# Mutating a minibinder against UPF0102 protein KDJ68_07730

The target is UPF0102 protein KDJ68_07730 from Hyphomicrobiales.

Target sequence: MTRAGDMRDESRQAAEGRGRTAEWKALALLVSKGYRPLARRWRCAAGELDLVVCRSRTLAFVEVKARADPDAAQAAITPRQQRRMATAAQVWLARNPAFAGYNMRFDAVFVVPRRLPRHLPDAFRP

Starting binder: MEEALREAKRWLPPDASRRELLAVAEVYRERVEELEAAGDDEESRSLARAFRRFIRELERLARRR

Structure prediction before any mutation:
Amino acid sequence: MTRAGDMRDESRQAAEGRGRTAEWKALALLVSKGYRPLARRWRCAAGELDLVVCRSRTLAFVEVKARADPDAAQAAITPRQQRRMATAAQVWLARNPAFAGYNMRFDAVFVVPRRLPRHLPDAFRP
Amino acid sequence: MEEALREAKRWLPPDASRRELLAVAEVYRERVEELEAAGDDEESRSLARAFRRFIRELERLARRR
């Protein structure tokens, strides 16, 4: 066992912890706005969804942007990520037909350390 | 709102750390501050009370970590 291996393991664990905390902060913000959680870290062959939430007749598929400043260029969800999210959302809906009549929306939540998360509804349209 | 908070509690992992619980509680605390700054109607007061109850529960859990 080498110190380089230990350092990489510790760095990986720290990064996972920050990502997990960012997702919970995002969920907390959404719940505080009246959204109900439906899924977290949902994956299928076509892609993945960070959070799935609903409020009233709206079904929101949410990308959590950890450590992303909403004013920075990297805040945008890339076209590739947009396509993966849209495809994963269709698979999720196929497996959850009770939500077939809901209005689909694709959102982002930006989580910057030591600041409140910021929710951007309707961040893109596939 | 109470149903949404109950669901949110069920999503908390049983191994959530003190830091993680307090980070979540801080989001709700800031939400309470926003509600109180925006006005003083009964809906806002009711939401703030619900959030404060949930914050206390999170802080209680955090003390046990």

All structures and outcomes here come from computational prediction rather than measurement, and real binding may differ.

## A to E at position 4

The binder's A4, in helix 1, grazes target V31 and Y35. Would the binder be predicted to bind better or worse with glutamate here?

Better, and this mutant becomes the best design so far. E4 still brushes both residues and also reaches target G34. The longer side chain may cover this loop more fully, though such light contacts explain little.

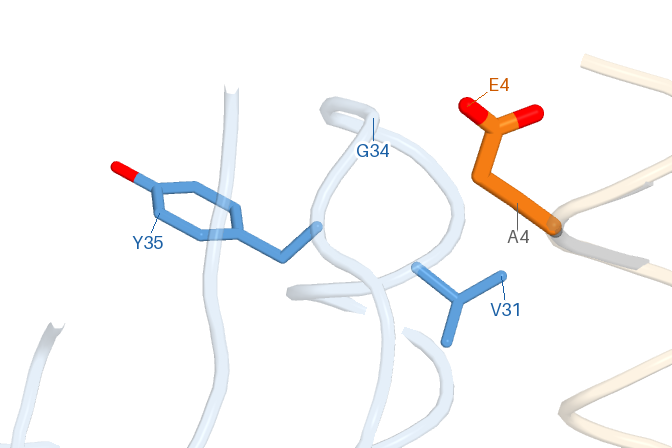
A to E at position 4 beside target V31, G34 and Y35, with the old side chain gray, the new one orange and target residues blue. Here and below, any dashes link polar atoms that lie close in one sampled model; a bond that most other predictions lack is treated as absent in the text.

## E to V at position 7, E to H at 20, E to L at 30

Binder E7 rests on target P37. In helix 2, E20 forms a salt bridge with target R20, and E30 lies against target L116. How do these mutations affect the predicted thermodynamic favourability of binding?

It drops sharply. V7 only skims target V31, H20 hydrogen-bonds to target W24, and L30 meets target R115 and L116. Binder M1 and A8 lose their contacts with target S32 and V31. Losing the R20 salt bridge may contribute, although binder E26 gains one with target K25.

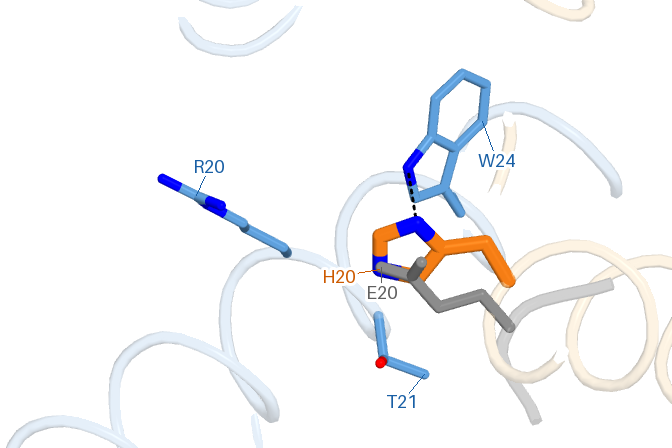
E to H at position 20, with target R20, T21 and W24.

## E to L at position 4, L to S at 5, E to D at 30

Binder E4 brushes target V31, G34 and Y35, L5 grazes V31, and E30 meets target L116. Claim: this mutant is predicted to bind better than the best design so far. Agree or disagree?

Disagree; it is expected to bind far worse. L4 settles on target G34, S5 has no steady contact, and D30 keeps L116. Binder M1 and A8 lose their contacts, and R31 loses its hydrogen bond to target S32. Helix 1 may have shifted, but no single mutation can be blamed.

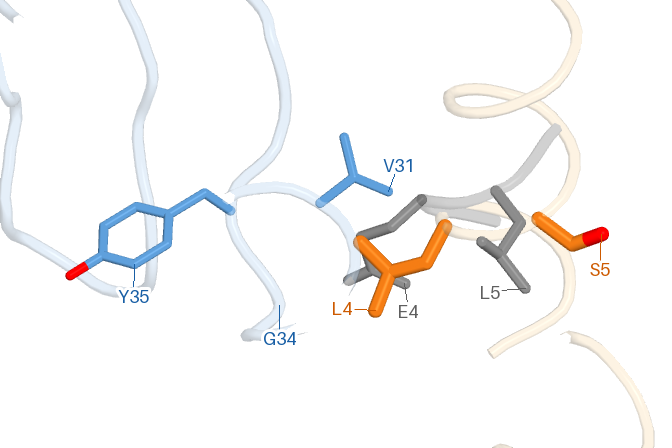
E to L at position 4 and L to S at 5, near target V31, G34 and Y35.

## E to R at position 3

Binder E3, in helix 1, makes no steady target contact. Is this charge reversal a predicted gain, a loss, or neutral for binding?

Neutral, and it is not kept. R3 also stays clear of the target, which probably explains why its charge matters so little.

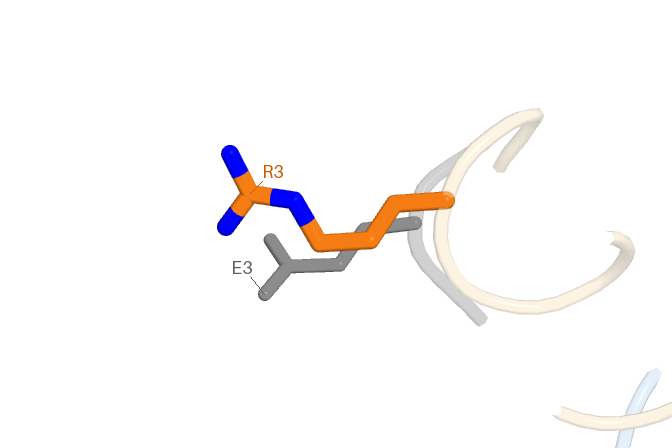
E to R at position 3, with no target residue close enough to draw.

## V to L at position 27

Binder V27, in helix 2, nestles against target K25, A28, L29 and P117. Is leucine expected to compromise binding?

Yes, predicted binding suffers badly. L27 keeps target L29 and P117 and reaches L116, but leaves K25 and A28. In helix 1, binder E4 and L5 gain contacts while M1 and A8 lose theirs. Both side chains are hydrophobic, so shape is the likely problem: the longer leucine seems to push the binder out of register.

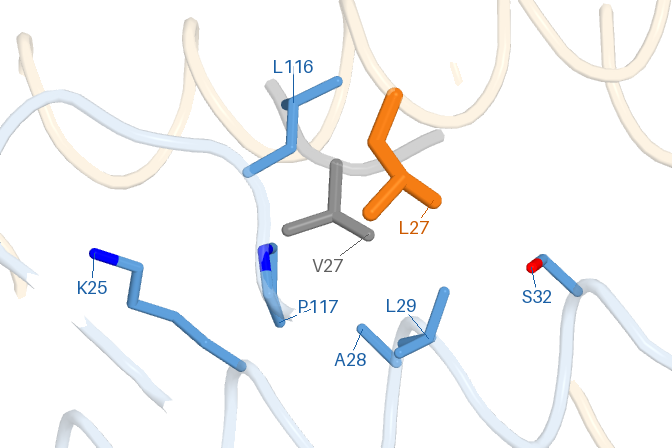
V to L at position 27, among target K25, A28, L29, S32, L116 and P117.

## M to K at position 1, A to L at 23, Y to F at 28

Binder M1 lies on target S32, A23 on target K25, and Y28 on target A28 and S32. How would you characterise the impact of these mutations on the modelled bound state?

It is strongly destabilised. K1 has no steady contact, L23 merely brushes target K25 and L116, and F28 keeps tyrosine's partners while adding target V31. Binder V27 loses K25. Added bulk at 23 or charge at 1 could be responsible, but the missing hydroxyl at 28 cannot be ruled out.

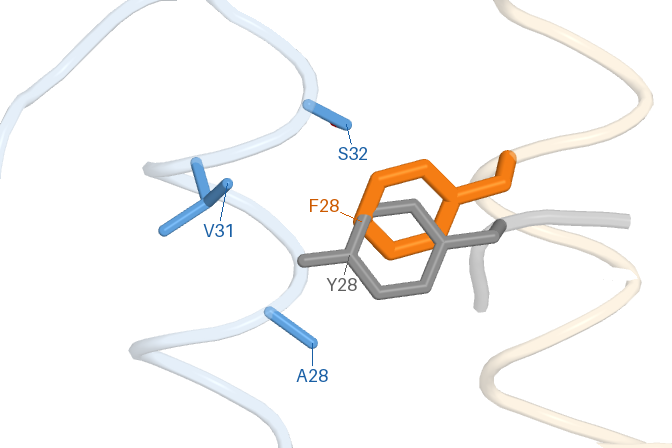
Y to F at position 28, against target A28, V31 and S32.

## E to R at position 20, Y to R at 28, R to L at 31

Binder E20 pairs with target R20, Y28 covers target A28 and S32, and R31 hydrogen-bonds to S32. Would you expect this mutant to bind better or worse?

Far worse, according to the prediction, which cannot place the binder reliably. Plausibly, arginine at 20 repels the target's arginine, arginine at 28 puts charge on a snug uncharged patch, and leucine's side chain cannot supply the hydrogen bond.

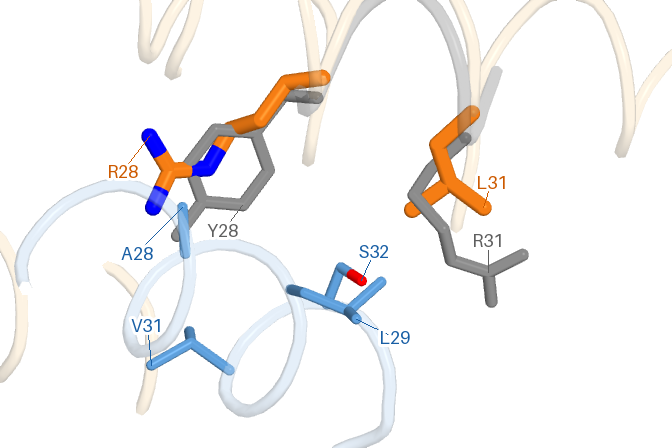
R to L at position 31 and Y to R at 28, laid onto the earlier design's pose beside target A28, L29, V31 and S32.

## L to Y at position 12, R to T at 31, F to N at 51

Binder L12, in a loop, leans on target W24, while R31 and helix 3's F51 both meet target S32. What happens to the computed favourability of binding with these mutations?

It falls steeply, and no trustworthy bound arrangement emerges. Shortening two side chains around target S32 may leave it uncovered, and tyrosine might crowd W24.

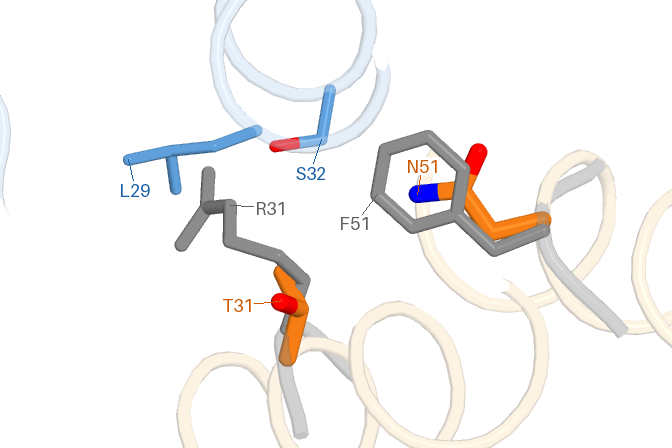
R to T at position 31 and F to N at 51, laid onto the earlier design's pose near target L29 and S32.

## R to Q at position 64

Binder R64, at the end of helix 3, has no lasting target contact. Claim: glutamine here gives a better predicted binder than the best design so far. Agree or disagree?

Disagree; the two are about equal, and R64 stays. Q64 is also away from the interface, so presumably no interaction is gained or lost.

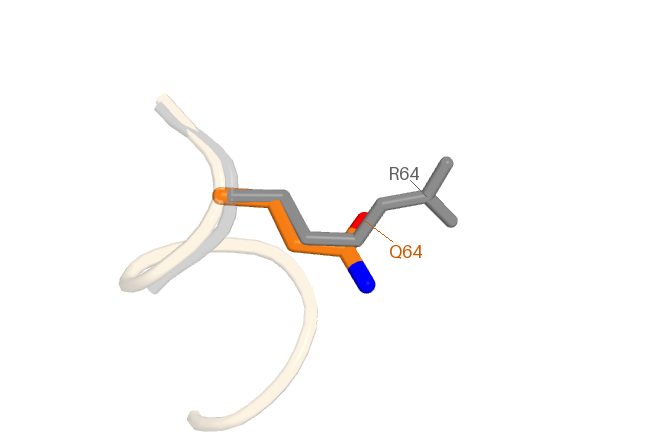
R to Q at position 64, with no target residue near enough to show.

## W to M at position 11, V to M at 24, R to Y at 31

Binder W11, in helix 1, spreads across target P37, L38, A39 and R40. Binder V24 touches target W24, and R31 hydrogen-bonds to target S32. Would you label this mutant a predicted gain, a loss, or neutral?

A large loss. The binder's placement is too uncertain to read contacts from. Three separate contact sites change shape at once, and any of them could be responsible.

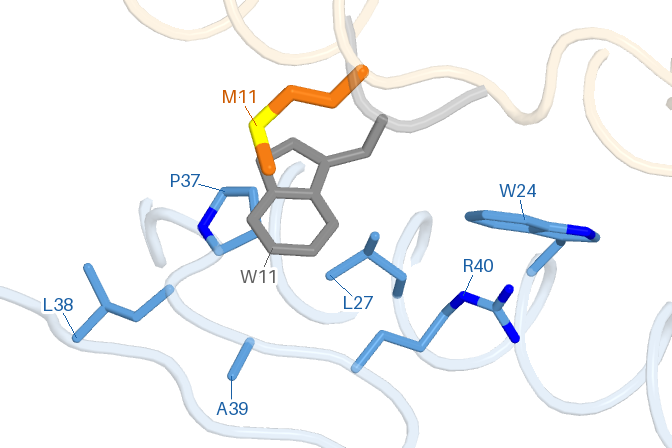
W to M at position 11, laid onto the earlier design's pose with target W24, L27 and P37 to R40.

## L to A at position 5, E to V at 7, E to Q at 34

Binder L5 skims target V31, E7 rests on target P37, and E34 grazes target L116. Tell me if these mutations compromise predicted binding.

They do, severely. A5 loses touch with the target, while V7 and Q34 keep the old contacts. Binder M1 and A8 lose theirs, and W11 leaves target A39. Helix 1 may sit less well with a smaller residue at 5, or with valine, a weak helix former, at 7.

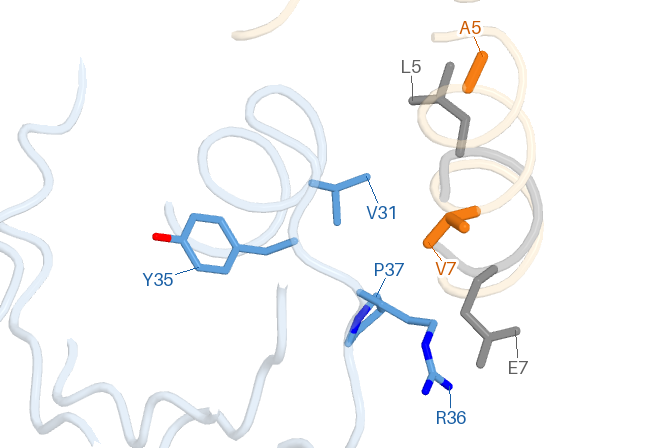
E to V at position 7 and L to A at 5, beside target V31, Y35, R36 and P37.

## W to Q at position 11, V to L at 27, Y to L at 28

Binder W11 covers target P37 to R40, V27 fits against target K25, A28, L29 and P117, and Y28 meets A28 and S32. What is the expected impact of these mutations on the bound state?

It is greatly destabilised, with no dependable docking geometry. Leucine at 27 is already very costly alone and may be enough to explain this, so little can be concluded about the other two mutations.

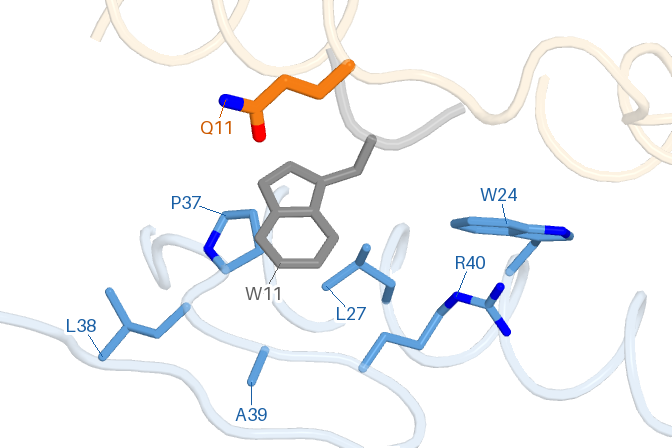
W to Q at position 11, laid onto the earlier design's pose with target W24, L27 and P37 to R40.

## E to Q at position 7

Binder E7 lies against target P37. Would the binder be predicted to bind better or worse with glutamine?

Neither; it should be similar, and the mutation is not kept. Q7 holds P37 and adds target R36, while binder E4 settles onto target G34. The negative charge at 7 appears dispensable, and extra contacts need not bring an improvement.

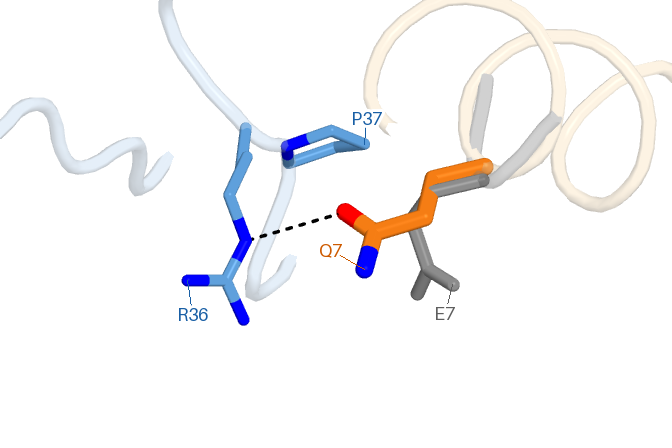
E to Q at position 7, next to target R36 and P37.

## F to H at position 51

Binder F51 reaches from helix 3 to target S32. How does histidine affect the predicted favourability of binding?

It goes down a long way. H51 hardly reaches S32. One weakened contact seems too little to explain this, so the larger, nonpolar phenylalanine may also support the binder's own helix packing.

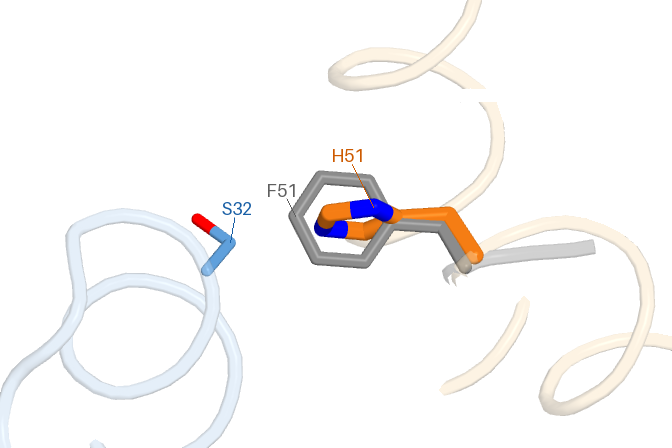
F to H at position 51, beside target S32.

## E to K at position 4, E to D at 7, F to Y at 51

Binder E4 brushes target V31, G34 and Y35, E7 meets target P37, and F51 meets target S32. Claim: this mutant should bind better than the best design so far. Agree or disagree?

Disagree; predicted binding is far worse, and the binder finds no convincing position. Lysine could be repelled by nearby target R36, aspartate is a poor helix former, and tyrosine's hydroxyl may not fit at 51. These possibilities cannot be separated.

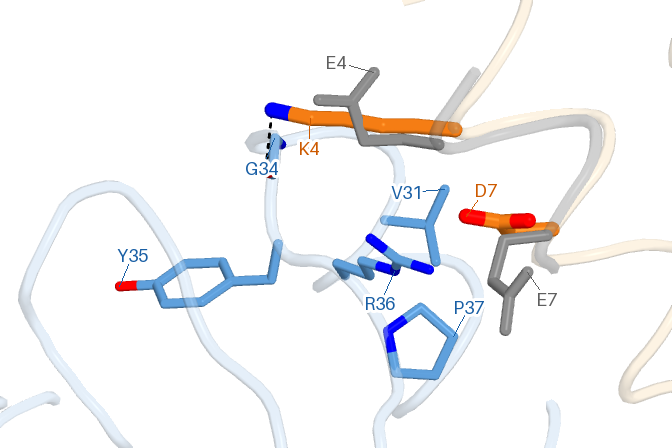
E to K at position 4 and E to D at 7, laid onto the earlier design's pose near target V31 and G34 to P37.

## E to L at position 7, W to M at 11, E to A at 33

Binder E7 rests on target P37, W11 spans target P37 to R40, and E33, in helix 2, has no steady target contact. For predicted binding, is this mutant a gain, a loss, or neutral?

A gain, and all three mutations are kept. L7 lies against target R36 and P37, and binder E4 now meets R36 too. M11 keeps target P37 and A39, trading L38 and R40 for W24, while A33 stays off the target. Leucine and flexible methionine may fit this surface more closely, but no mutation can take sole credit. Methionine at 11 also appears in an earlier large loss, so its effect may depend on the accompanying changes.

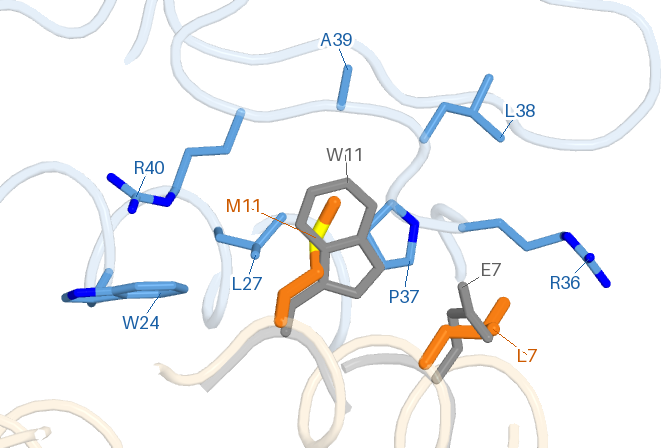
W to M at position 11 and E to L at 7, with target W24, L27 and R36 to R40.

## What this target wants from a binder

The last mutant is the best overall and is predicted to bind far better than the starting binder, with a confidently modelled interface. It carries A to E at position 4, E to L at 7, W to M at 11 and E to A at 33.

Final binder: MEEELRLAKRMLPPDASRRELLAVAEVYRERVAELEAAGDDEESRSLARAFRRFIRELERLARRR

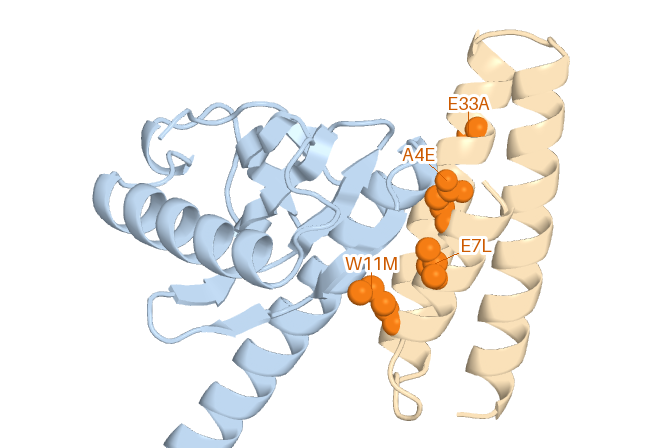
The final complex, with the target pale blue, the binder pale orange and side chains that differ from the start as orange spheres.

The predictions favor a largely nonpolar binder face along the target helix that runs through W24 to S32. The firmest evidence is for compact valine at binder position 27, against target A28 and L29, and phenylalanine at 51, by target S32. Glutamate is preferred to alanine at 4. Leucine at 7 and methionine at 11 suit the target strand around P37, at least together and with alanine at 33.

Other positions appear to carry the interface but are never mutated alone. Binder E20 supplies an acid for target R20, while L12, P13 and V24 surround target W24 with nonpolar side chains. Small A8 and A23 sit against target V31 and K25. M1, aromatic Y28 and hydrogen-bonding R31 enclose target S32.

Positions 3 and 64 tolerate the charge changes tried. The predictions argue against leucine at 27 and histidine at 51 and, less directly, against shrinking L5, putting valine at 7, or replacing E20 or R31.